# Nanobody variants against a Streptomycetaceae ABM domain-containing protein

The surface this nanobody covers on its target, an ABM domain-containing protein from Streptomycetaceae, centres on a strand rich in charged and aromatic side chains. It extends over the proline-containing loop that leads into that strand and onto neighbouring helices. All the structures here are predicted, and every change in binding comes from a computational assessment of them, with nothing measured.

Target sequence: MKAMIAWWDLGASQQTAGTLRAFIREEAGKSWSHIPGLVLKFWISSPEQNRWGAVLIWESAEAAGAARLPRSAAEIIGHPLDFREWFDVEATVEGDHGLPSLDGLGPALQPPPEQPGT

Starting nanobody: QVQLQESGGGLVQPGGSLRLSCAASGFYDINYDTYWVRQAPEKGLEWVSIIDDLTRSKYYADSVKGRFTVSRDNAKNTLYLQMNSLKPEDAAQYYCAKGKRYGSTLKIAVRGQGTQVTVSS

Structure prediction before any mutation:
Amino acid sequence: MKAMIAWWDLGASQQTAGTLRAFIREEAGKSWSHIPGLVLKFWISSPEQNRWGAVLIWESAEAAGAARLPRSAAEIIGHPLDFREWFDVEATVEGDHGLPSLDGLGPALQPPPEQPGT
Amino acid sequence: QVQLQESGGGLVQPGGSLRLSCAASGFYDINYDTYWVRQAPEKGLEWVSIIDDLTRSKYYADSVKGRFTVSRDNAKNTLYLQMNSLKPEDAAQYYCAKGKRYGSTLKIAVRGQGTQVTVSS
Repeated sequence: MKAMIAWWDLGASQQTAGTLRAFIREEAGKSWSHIPGLVLKFWISSPEQNRWGAVLIWESAEAAGAARLPRSAAEIIGHPLDFREWFDVEATVEGDHGLPSLDGLGPALQPPPEQPGT
Repeated sequence: QVQLQESGGGLVQPGGSLRLSCAASGFYDINYDTYWVRQAPEKGLEWVSIIDDLTRSKYYADSVKGRFTVSRDNAKNTLYLQMNSLKPEDAAQYYCAKGKRYGSTLKIAVRGQGTQVTVSS
């Protein structure tokens, strides 16, 4: 089992967390949910460091290498990843949580909140 | 380990075109992306194009954007660099490489012996 962590520094890009949430909302869901050997993907950001990225968990390196990935945020960010590292997953534990699924969580995959008085 | 062999360099006039080829052999490594890099005399190594081996996304240095196009023939395990509208400043030894980028730093793991591109009137 392999983990990959990657990010862009958005300083040289016109993209923001807001525009990248919209990109993910429009393209991310079903495209990523049917990739053989992908265990979990979640997108991450650091507003303080102006970074946008993702974490991917794969069943194996072979599955990752064979995968046909959807259109990446890299195309609209306009430059290569600033960081990417691969790790062996040494062990896993699922915590005691009340979530029925990890699918569809986070502000990028949920409707924006309604503004007061509109 | 992957082995790389560049070809297709030569002499071309300003505004001309060349197509470089990179034959690859050996095994895939998920740690590296695929680069075209170049080195002019008494200058450092400069990356000109990247293919992200995982996503297949393609990137170009600003100095070559709109003029160079990278492509890959998976059946032949061959990488191409189409160079159009060549300028004297494009003259260099060109290498295909496997490497990894950390911000502005490029770490080359493997490259071939290179192919020379000369641009003169």

Numbering runs sequentially along each chain and follows no antibody scheme. The binder is a 121-residue VHH, and all three of its binding loops, CDR1, CDR2 and CDR3, reach the target's strand from D82 to W86. Each candidate makes one mutation in the running best, which at first is the starting nanobody.

1. The mutation is R to M at position 101, in CDR3. The arginine forms a salt bridge with target D82, lies against P80 and hydrogen bonds to the backbone of P80 and L81. With methionine, predicted binding comes out weaker than for the running best. The variant cannot be placed reliably on the target, so its contacts are unknown, but methionine has neither the charge nor the hydrogen bond donors that those polar interactions need.

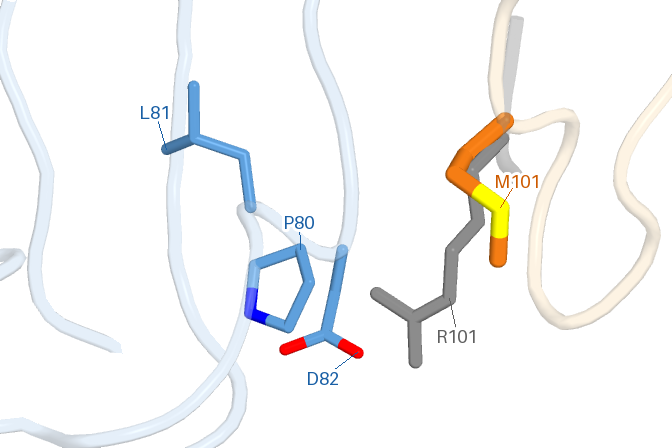
R to M at binder position 101, with the old side chain in gray, the new one in orange and target P80, L81 and D82 in blue. Here and below, any dashes link polar atoms that lie close in one sampled model; some don't hold up in repeat predictions, and the text doesn't count them.

2. In CDR1, D to Q at position 33 replaces an aspartate that is salt-bridged to target R84. Upon this mutation, the complex is predicted to form about as readily, and the running best stays as it is. Glutamine only grazes target L81 and R84. Binder T55 leaves target S72, and binder R56 comes near the like-charged target R68. This salt bridge seems dispensable, at least when a polar residue takes the aspartate's place.

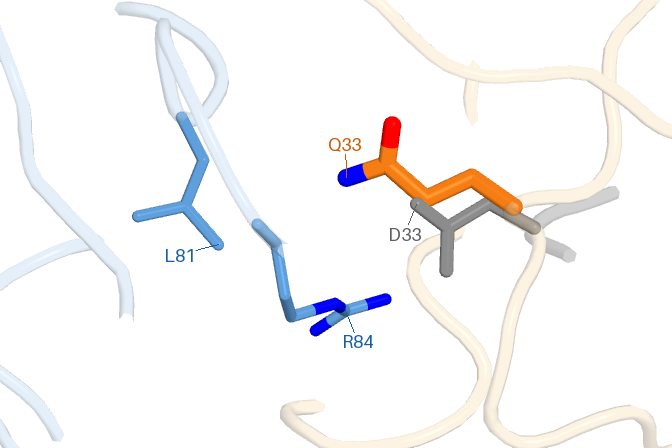
D to Q at binder position 33, with target L81 and R84.

3. This candidate carries I to G at position 30, in CDR1. The isoleucine rests on target A61 and W86 and makes a backbone hydrogen bond to W86. Against the target, the glycine variant is predicted to perform worse than the running best. No dependable bound structure emerges. Glycine removes the hydrophobic side chain and frees the backbone, and either effect could unsettle the loop.

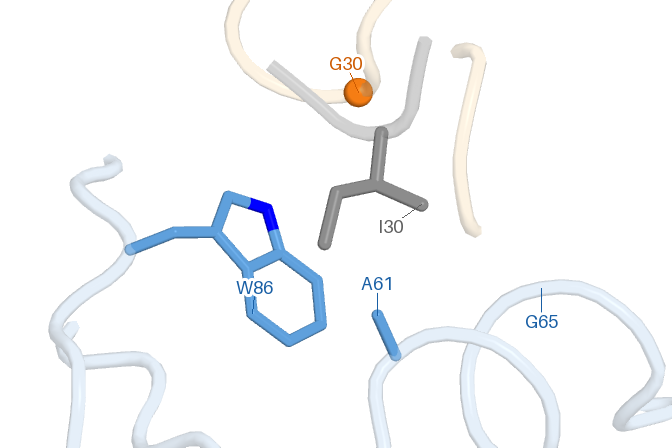
I to G at binder position 30, with target A61, G65 and W86.

4. In CDR3, G to L at position 103 adds a side chain where the only contact is a main-chain hydrogen bond with target D82. Assuming the binder acquires this leucine, the complex is expected to be more stable, and the candidate becomes the running best. Leucine keeps the hydrogen bond and packs against target W7 and D82, while binder Y102 also meets W7. Binder I30 shifts from target A61 to A64, and binder Y28 and T55 lose target G65 and S72, respectively. Covering the tryptophan probably outweighs those losses.

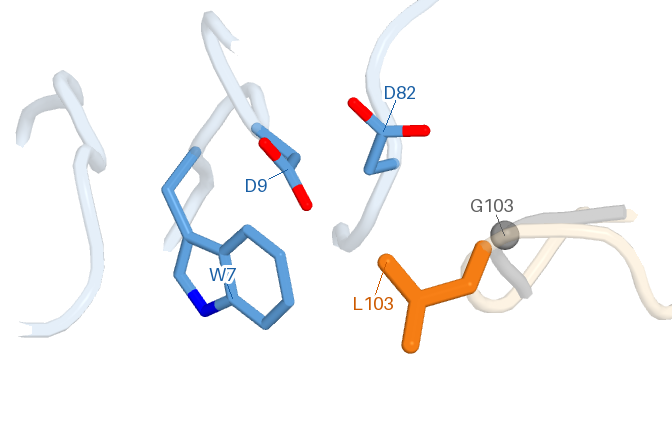
G to L at binder position 103, with target W7, D9 and D82.

5. The mutation I to P at position 30 replaces the CDR1 isoleucine, which now touches target A64 and W86 and retains its backbone hydrogen bond to W86. The proline variant is expected to show weaker binding than the running best. Proline still lies on W86 and has backbone hydrogen bonds to target R84 and W86, but it misses A64. Taken with the glycine result, this suggests that isoleucine is useful because it spans the target's strand and helix.

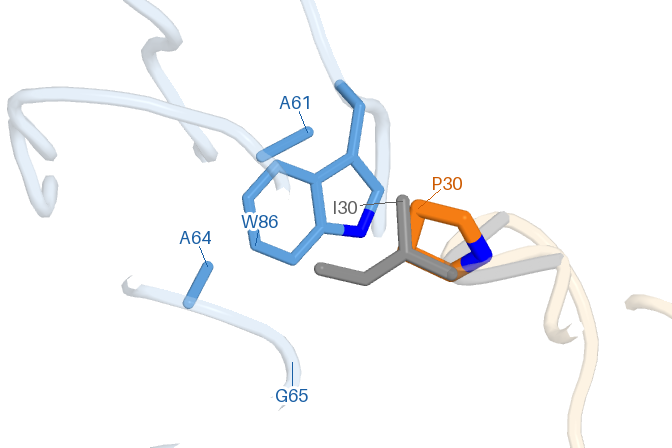
I to P at binder position 30, with target A61, A64, G65 and W86.

6. Here R to M at position 101 is made with L103 in place, where the arginine touches target P80 and pairs with D82. On this binder, methionine is predicted to give looser binding than the running best has. It merely brushes target L81 and D82. Binder Y102 loses target W7, L103 loses its packing on target D82, and I30 returns from target A64 to A61. The salt bridge may therefore help seat the neighbouring CDR3 residues.

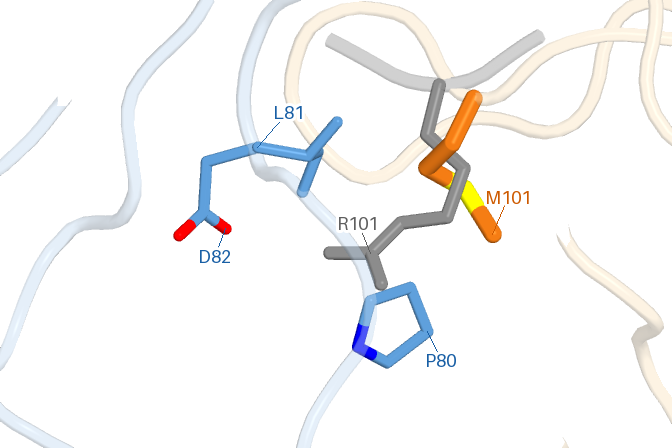
R to M at binder position 101, with target P80, L81 and D82.

7. In CDR2, D to Q at position 52 alters the other aspartate that pairs with target R84. With glutamine, computed binding comes out weaker than for the running best. The new side chain settles against target P80 and L81, while binder N31 gains a backbone hydrogen bond to target R84 and binder Y59 bonds to the backbone of target A74. These apparently do not repay the lost salt bridge, so charge seems to matter more here than at position 33.

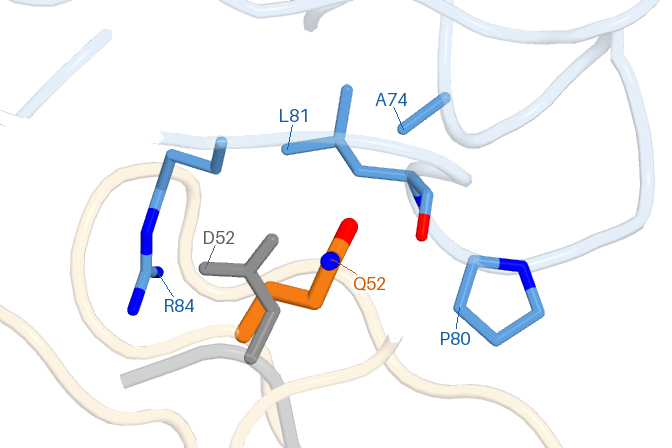
D to Q at binder position 52, with target A74, P80, L81 and R84.

8. This candidate has L to H at position 103, where leucine contacts target W7 and D82 and shares a main-chain hydrogen bond with D82. Upon this mutation, the modelled complex forms less readily than that of the running best. Histidine keeps only a glancing contact with D82, and binder R101 and Y102 lose their packing on target P80 and W7, respectively. A flat, polar ring is probably a poor match for the space that leucine fills.

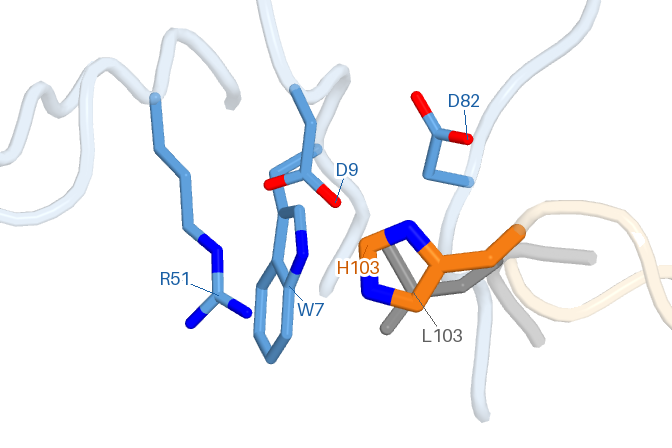
L to H at binder position 103, with target W7, D9, R51 and D82.

9. In CDR1, N to D at position 31 puts a charge on a residue that only skims target W86. Against the target, the aspartate variant is predicted to perform worse than the running best. It packs against W86 and gains a backbone hydrogen bond to target R84, although binder L103 loses its packing on target D82. The contacts do not clearly explain the result; the cost of partly burying a carboxylate is one possibility.

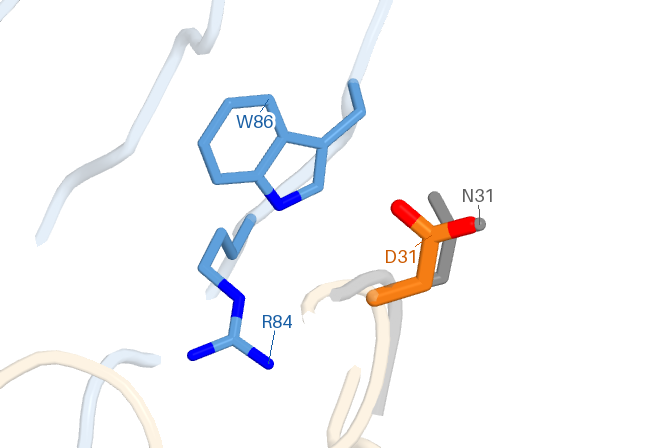
N to D at binder position 31, with target R84 and W86.

10. The mutation D to V at position 53 changes a CDR2 residue with no persistent target contact. If the binder acquires valine, the complex is predicted to be more stable, making this the running best. Valine itself hardly reaches target R84. However, binder framework residue W47 now meets target P80, and binder R56 and R101 hydrogen bond to the backbone of target G65 and P80, respectively, while binder L54 leaves target L69. The benefit looks indirect, perhaps from reseating CDR2 or removing an unpaired charge near the interface.

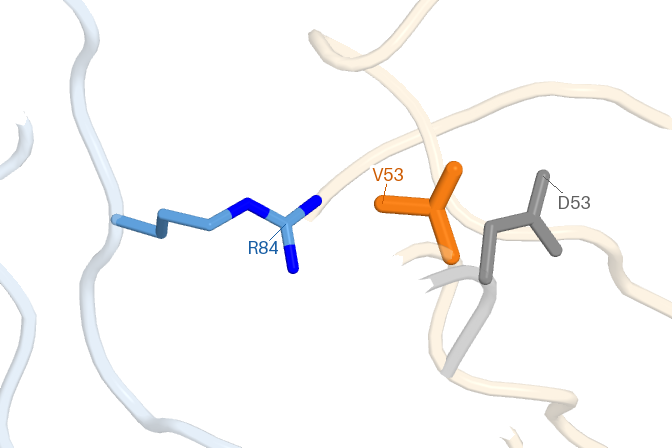
D to V at binder position 53, with target R84.

11. In CDR1, Y to A at position 32 trims a tyrosine that has only marginal contact with target R84. The alanine variant is expected to show far weaker binding than the running best. Alanine grazes R84 too. Binder N31 gains target W86, and binder R101 loses its hydrogen bonds to the backbone of target P80 and L81. The direct contacts at position 32 cannot explain so large a loss, and the ring more likely supports the binding loops from within.

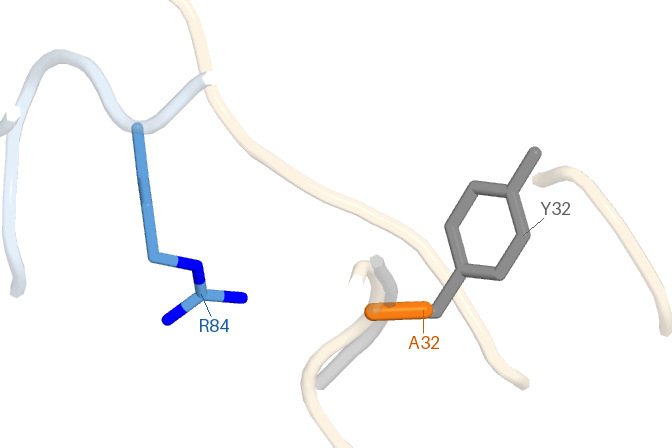
Y to A at binder position 32, with target R84.

12. In CDR3, Y to I at position 102 replaces a ring lying against target W7 and F83. With this mutation, the binder is predicted to hold the target more loosely than the running best does. Isoleucine just brushes target D82 and E85. Binder L103 stops packing on D82, and binder R56 loses its hydrogen bond to target G65. A shorter, branched side chain probably cannot cover the two target aromatics as tyrosine does.

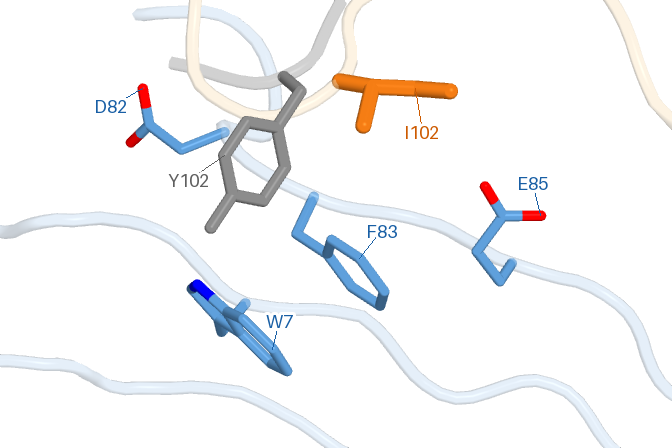
Y to I at binder position 102, with target W7, D82, F83 and E85.

13. Now R to M at position 101 is made alongside V53 and L103. Here the arginine pairs with target D82, rests on P80 and hydrogen bonds to the backbone of P80 and L81. With methionine, modelled binding comes out weaker than for the running best. Only faint contacts with target L81, D82 and F83 remain. Binder W47 leaves target P80, and both Y102 and L103 come away from target W7, supporting the idea that arginine anchors CDR3.

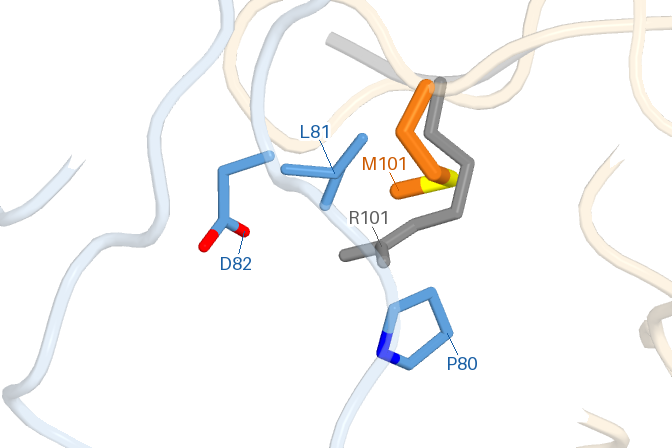
R to M at binder position 101, with target P80, L81 and D82.

14. The mutation Y to G at position 59 removes a CDR2 side chain that lies along the target loop at G78, H79 and P80. Upon this change, the complex is predicted to form far less readily than that of the running best. The bound arrangement is too uncertain for new contacts to be read. Losing the ring's broad contact is the likely cause, possibly compounded by glycine's flexibility.

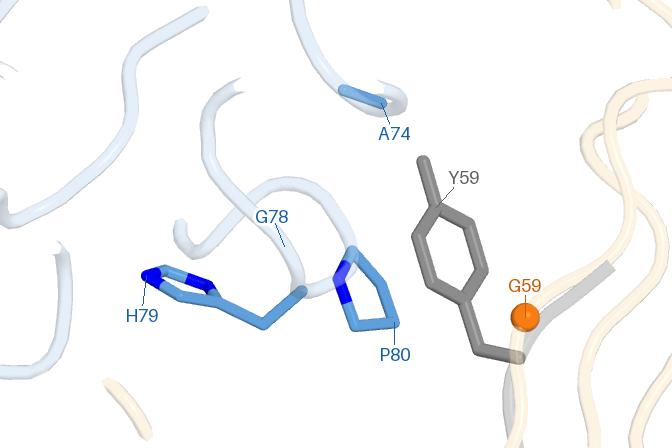
Y to G at binder position 59, with target A74, G78, H79 and P80.

15. Also in CDR2, T to Y at position 55 enlarges a residue that scarcely reaches target L69 and S72. Against the target, the tyrosine variant is predicted to perform on par with the running best, and it is not carried forward. The ring contacts target W32, L69, S72, A74 and L81, and binder Y59 bonds to the backbone of A74. Meanwhile binder L54 trades target W86 for L69, and binder W47 loses target P80. The gains and losses plausibly cancel.

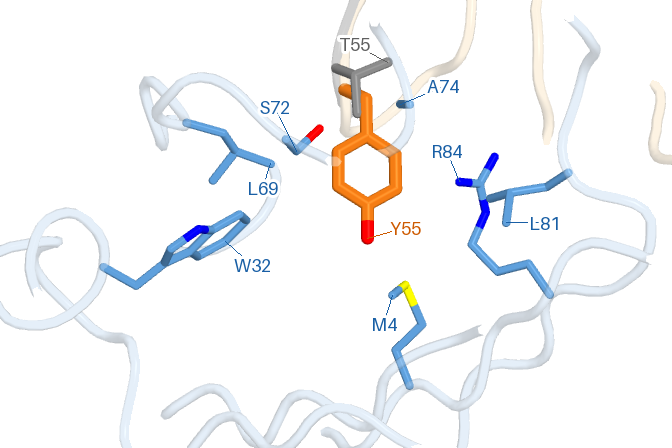
T to Y at binder position 55, with nearby target residues including W32, L69, S72, A74 and L81.

16. This candidate carries S to L at position 57, a CDR2 serine in light contact with target A74. Assuming the binder acquires this leucine, the complex is expected to be more stable, and the candidate takes over as the running best. Leucine sits against the target helix at A74 and E75, with no contacts changing elsewhere. It probably helps by covering the alanine methyl and the aliphatic part of the glutamate without displacing its neighbours.

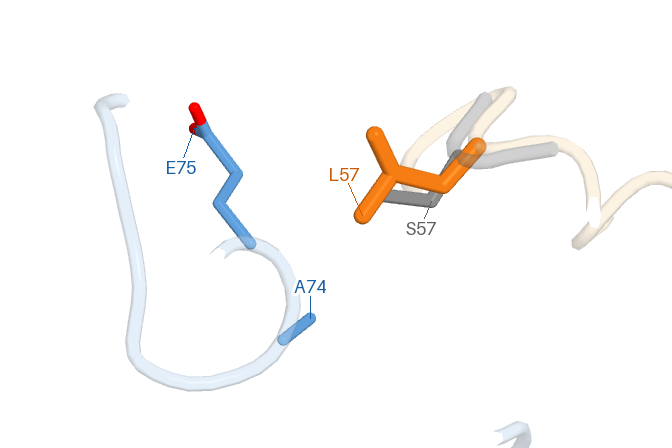
S to L at binder position 57, with target A74 and E75.

17. In CDR3, L to F at position 103 replaces the leucine that packs against target W7 and D82. The phenylalanine variant is expected to show weaker binding than the running best. It keeps the main-chain hydrogen bond with D82 and lies against target W7 and F83. However, binder Y102 loses W7, binder R101 loses its bond to target L81, and binder W47 leaves target P80. The larger ring seems to fit at its neighbours' expense.

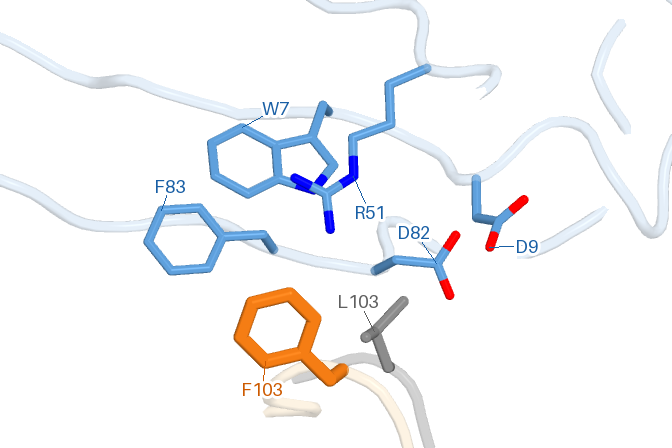
L to F at binder position 103, with target W7, D9, R51, D82 and F83.

18. In CDR1, D to L at position 33 puts a hydrocarbon side chain where aspartate pairs with target R84. On this binder, the mutation is predicted to give far looser binding than the running best has. Leucine barely meets R84. Binder L54 moves from target W86 to L69 and R84, binder N31 gains W86, and binder Y28 and W47 lose target G65 and P80, respectively. Since glutamine is tolerated in the starting nanobody, the trouble is probably a nonpolar group beside the arginine, more than the lost charge alone.

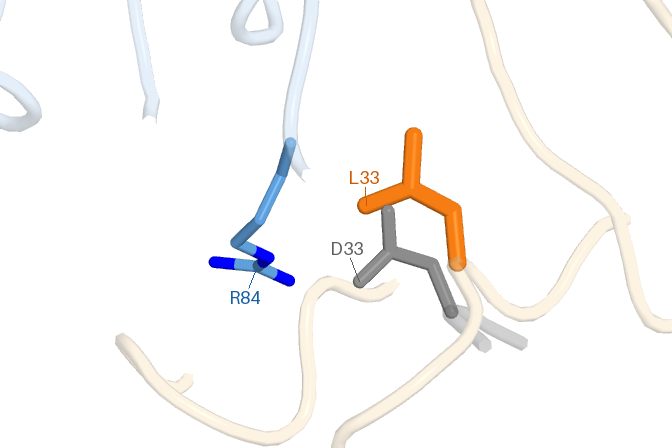
D to L at binder position 33, with target R84.

19. The mutation L to A at position 103 shortens the CDR3 side chain that contacts target W7 and D82. With alanine, predicted binding comes out weaker than for the running best. The main-chain hydrogen bond with D82 survives, but the side-chain packing goes, and binder Y102 also loses W7. Like glycine, alanine appears too small to reach the tryptophan.

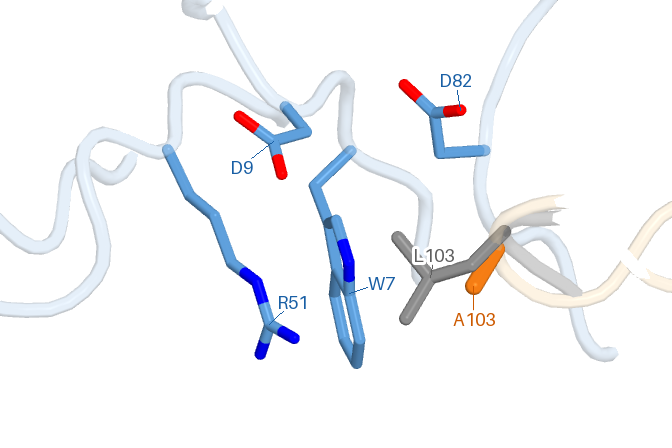
L to A at binder position 103, with target W7, D9, R51 and D82.

The best design overall is candidate 16, which combines D to V at position 53, S to L at position 57 and G to L at position 103. It is predicted to bind far better than the starting nanobody, and its interface is modelled with confidence.

Final nanobody: QVQLQESGGGLVQPGGSLRLSCAASGFYDINYDTYWVRQAPEKGLEWVSIIDVLTRLKYYADSVKGRFTVSRDNAKNTLYLQMNSLKPEDAAQYYCAKGKRYLSTLKIAVRGQGTQVTVSS

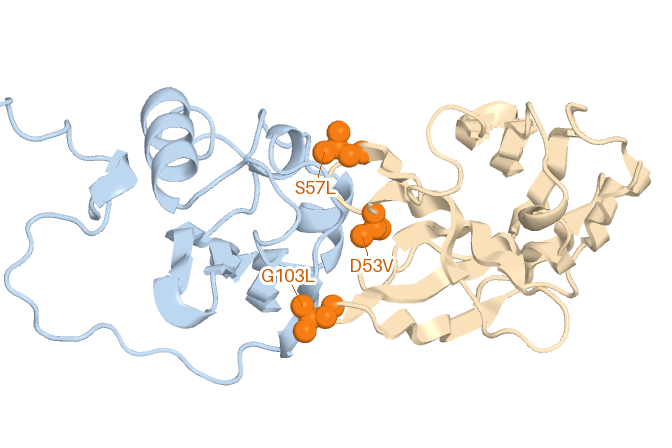
The whole final complex, with the target in pale blue, the binder in pale orange and the side chains that differ from the start as orange spheres.

For this target, the predictions favor a binder that meets the strand's charges and covers the nonpolar surface on either side. Binder R101 pairs with target D82 and holds the backbone of the preceding loop, and methionine falls short there in every background tried. Binder D52 and D33 pair with target R84. Position 52 appears to need its charge, whereas position 33 accepts a neutral polar side chain. Binder K100 also pairs with target E85, though no candidate tests it.

Around these pairs, the favored binder residues are aromatic Y59 on target H79 and P80, aromatic Y102 on target W7 and F83, aliphatic I30 between target A61 and W86, and L57 on the helix at target A74 and E75. Position 103 does best with a medium-sized aliphatic side chain against target W7, as leucine outranks glycine, alanine, histidine and phenylalanine. Binder Y32 and V53 are favored despite little direct contact, probably through their effect on loop shape.

The predictions argue against stripping the tyrosine rings, placing glycine or proline at position 30, adding a negative charge at 31 or putting leucine at 33. Extra bulk appears to pay when it leaves the main contacts in place, and the larger rings tried at 55 and 103, which disturb those contacts, bring no predicted gain.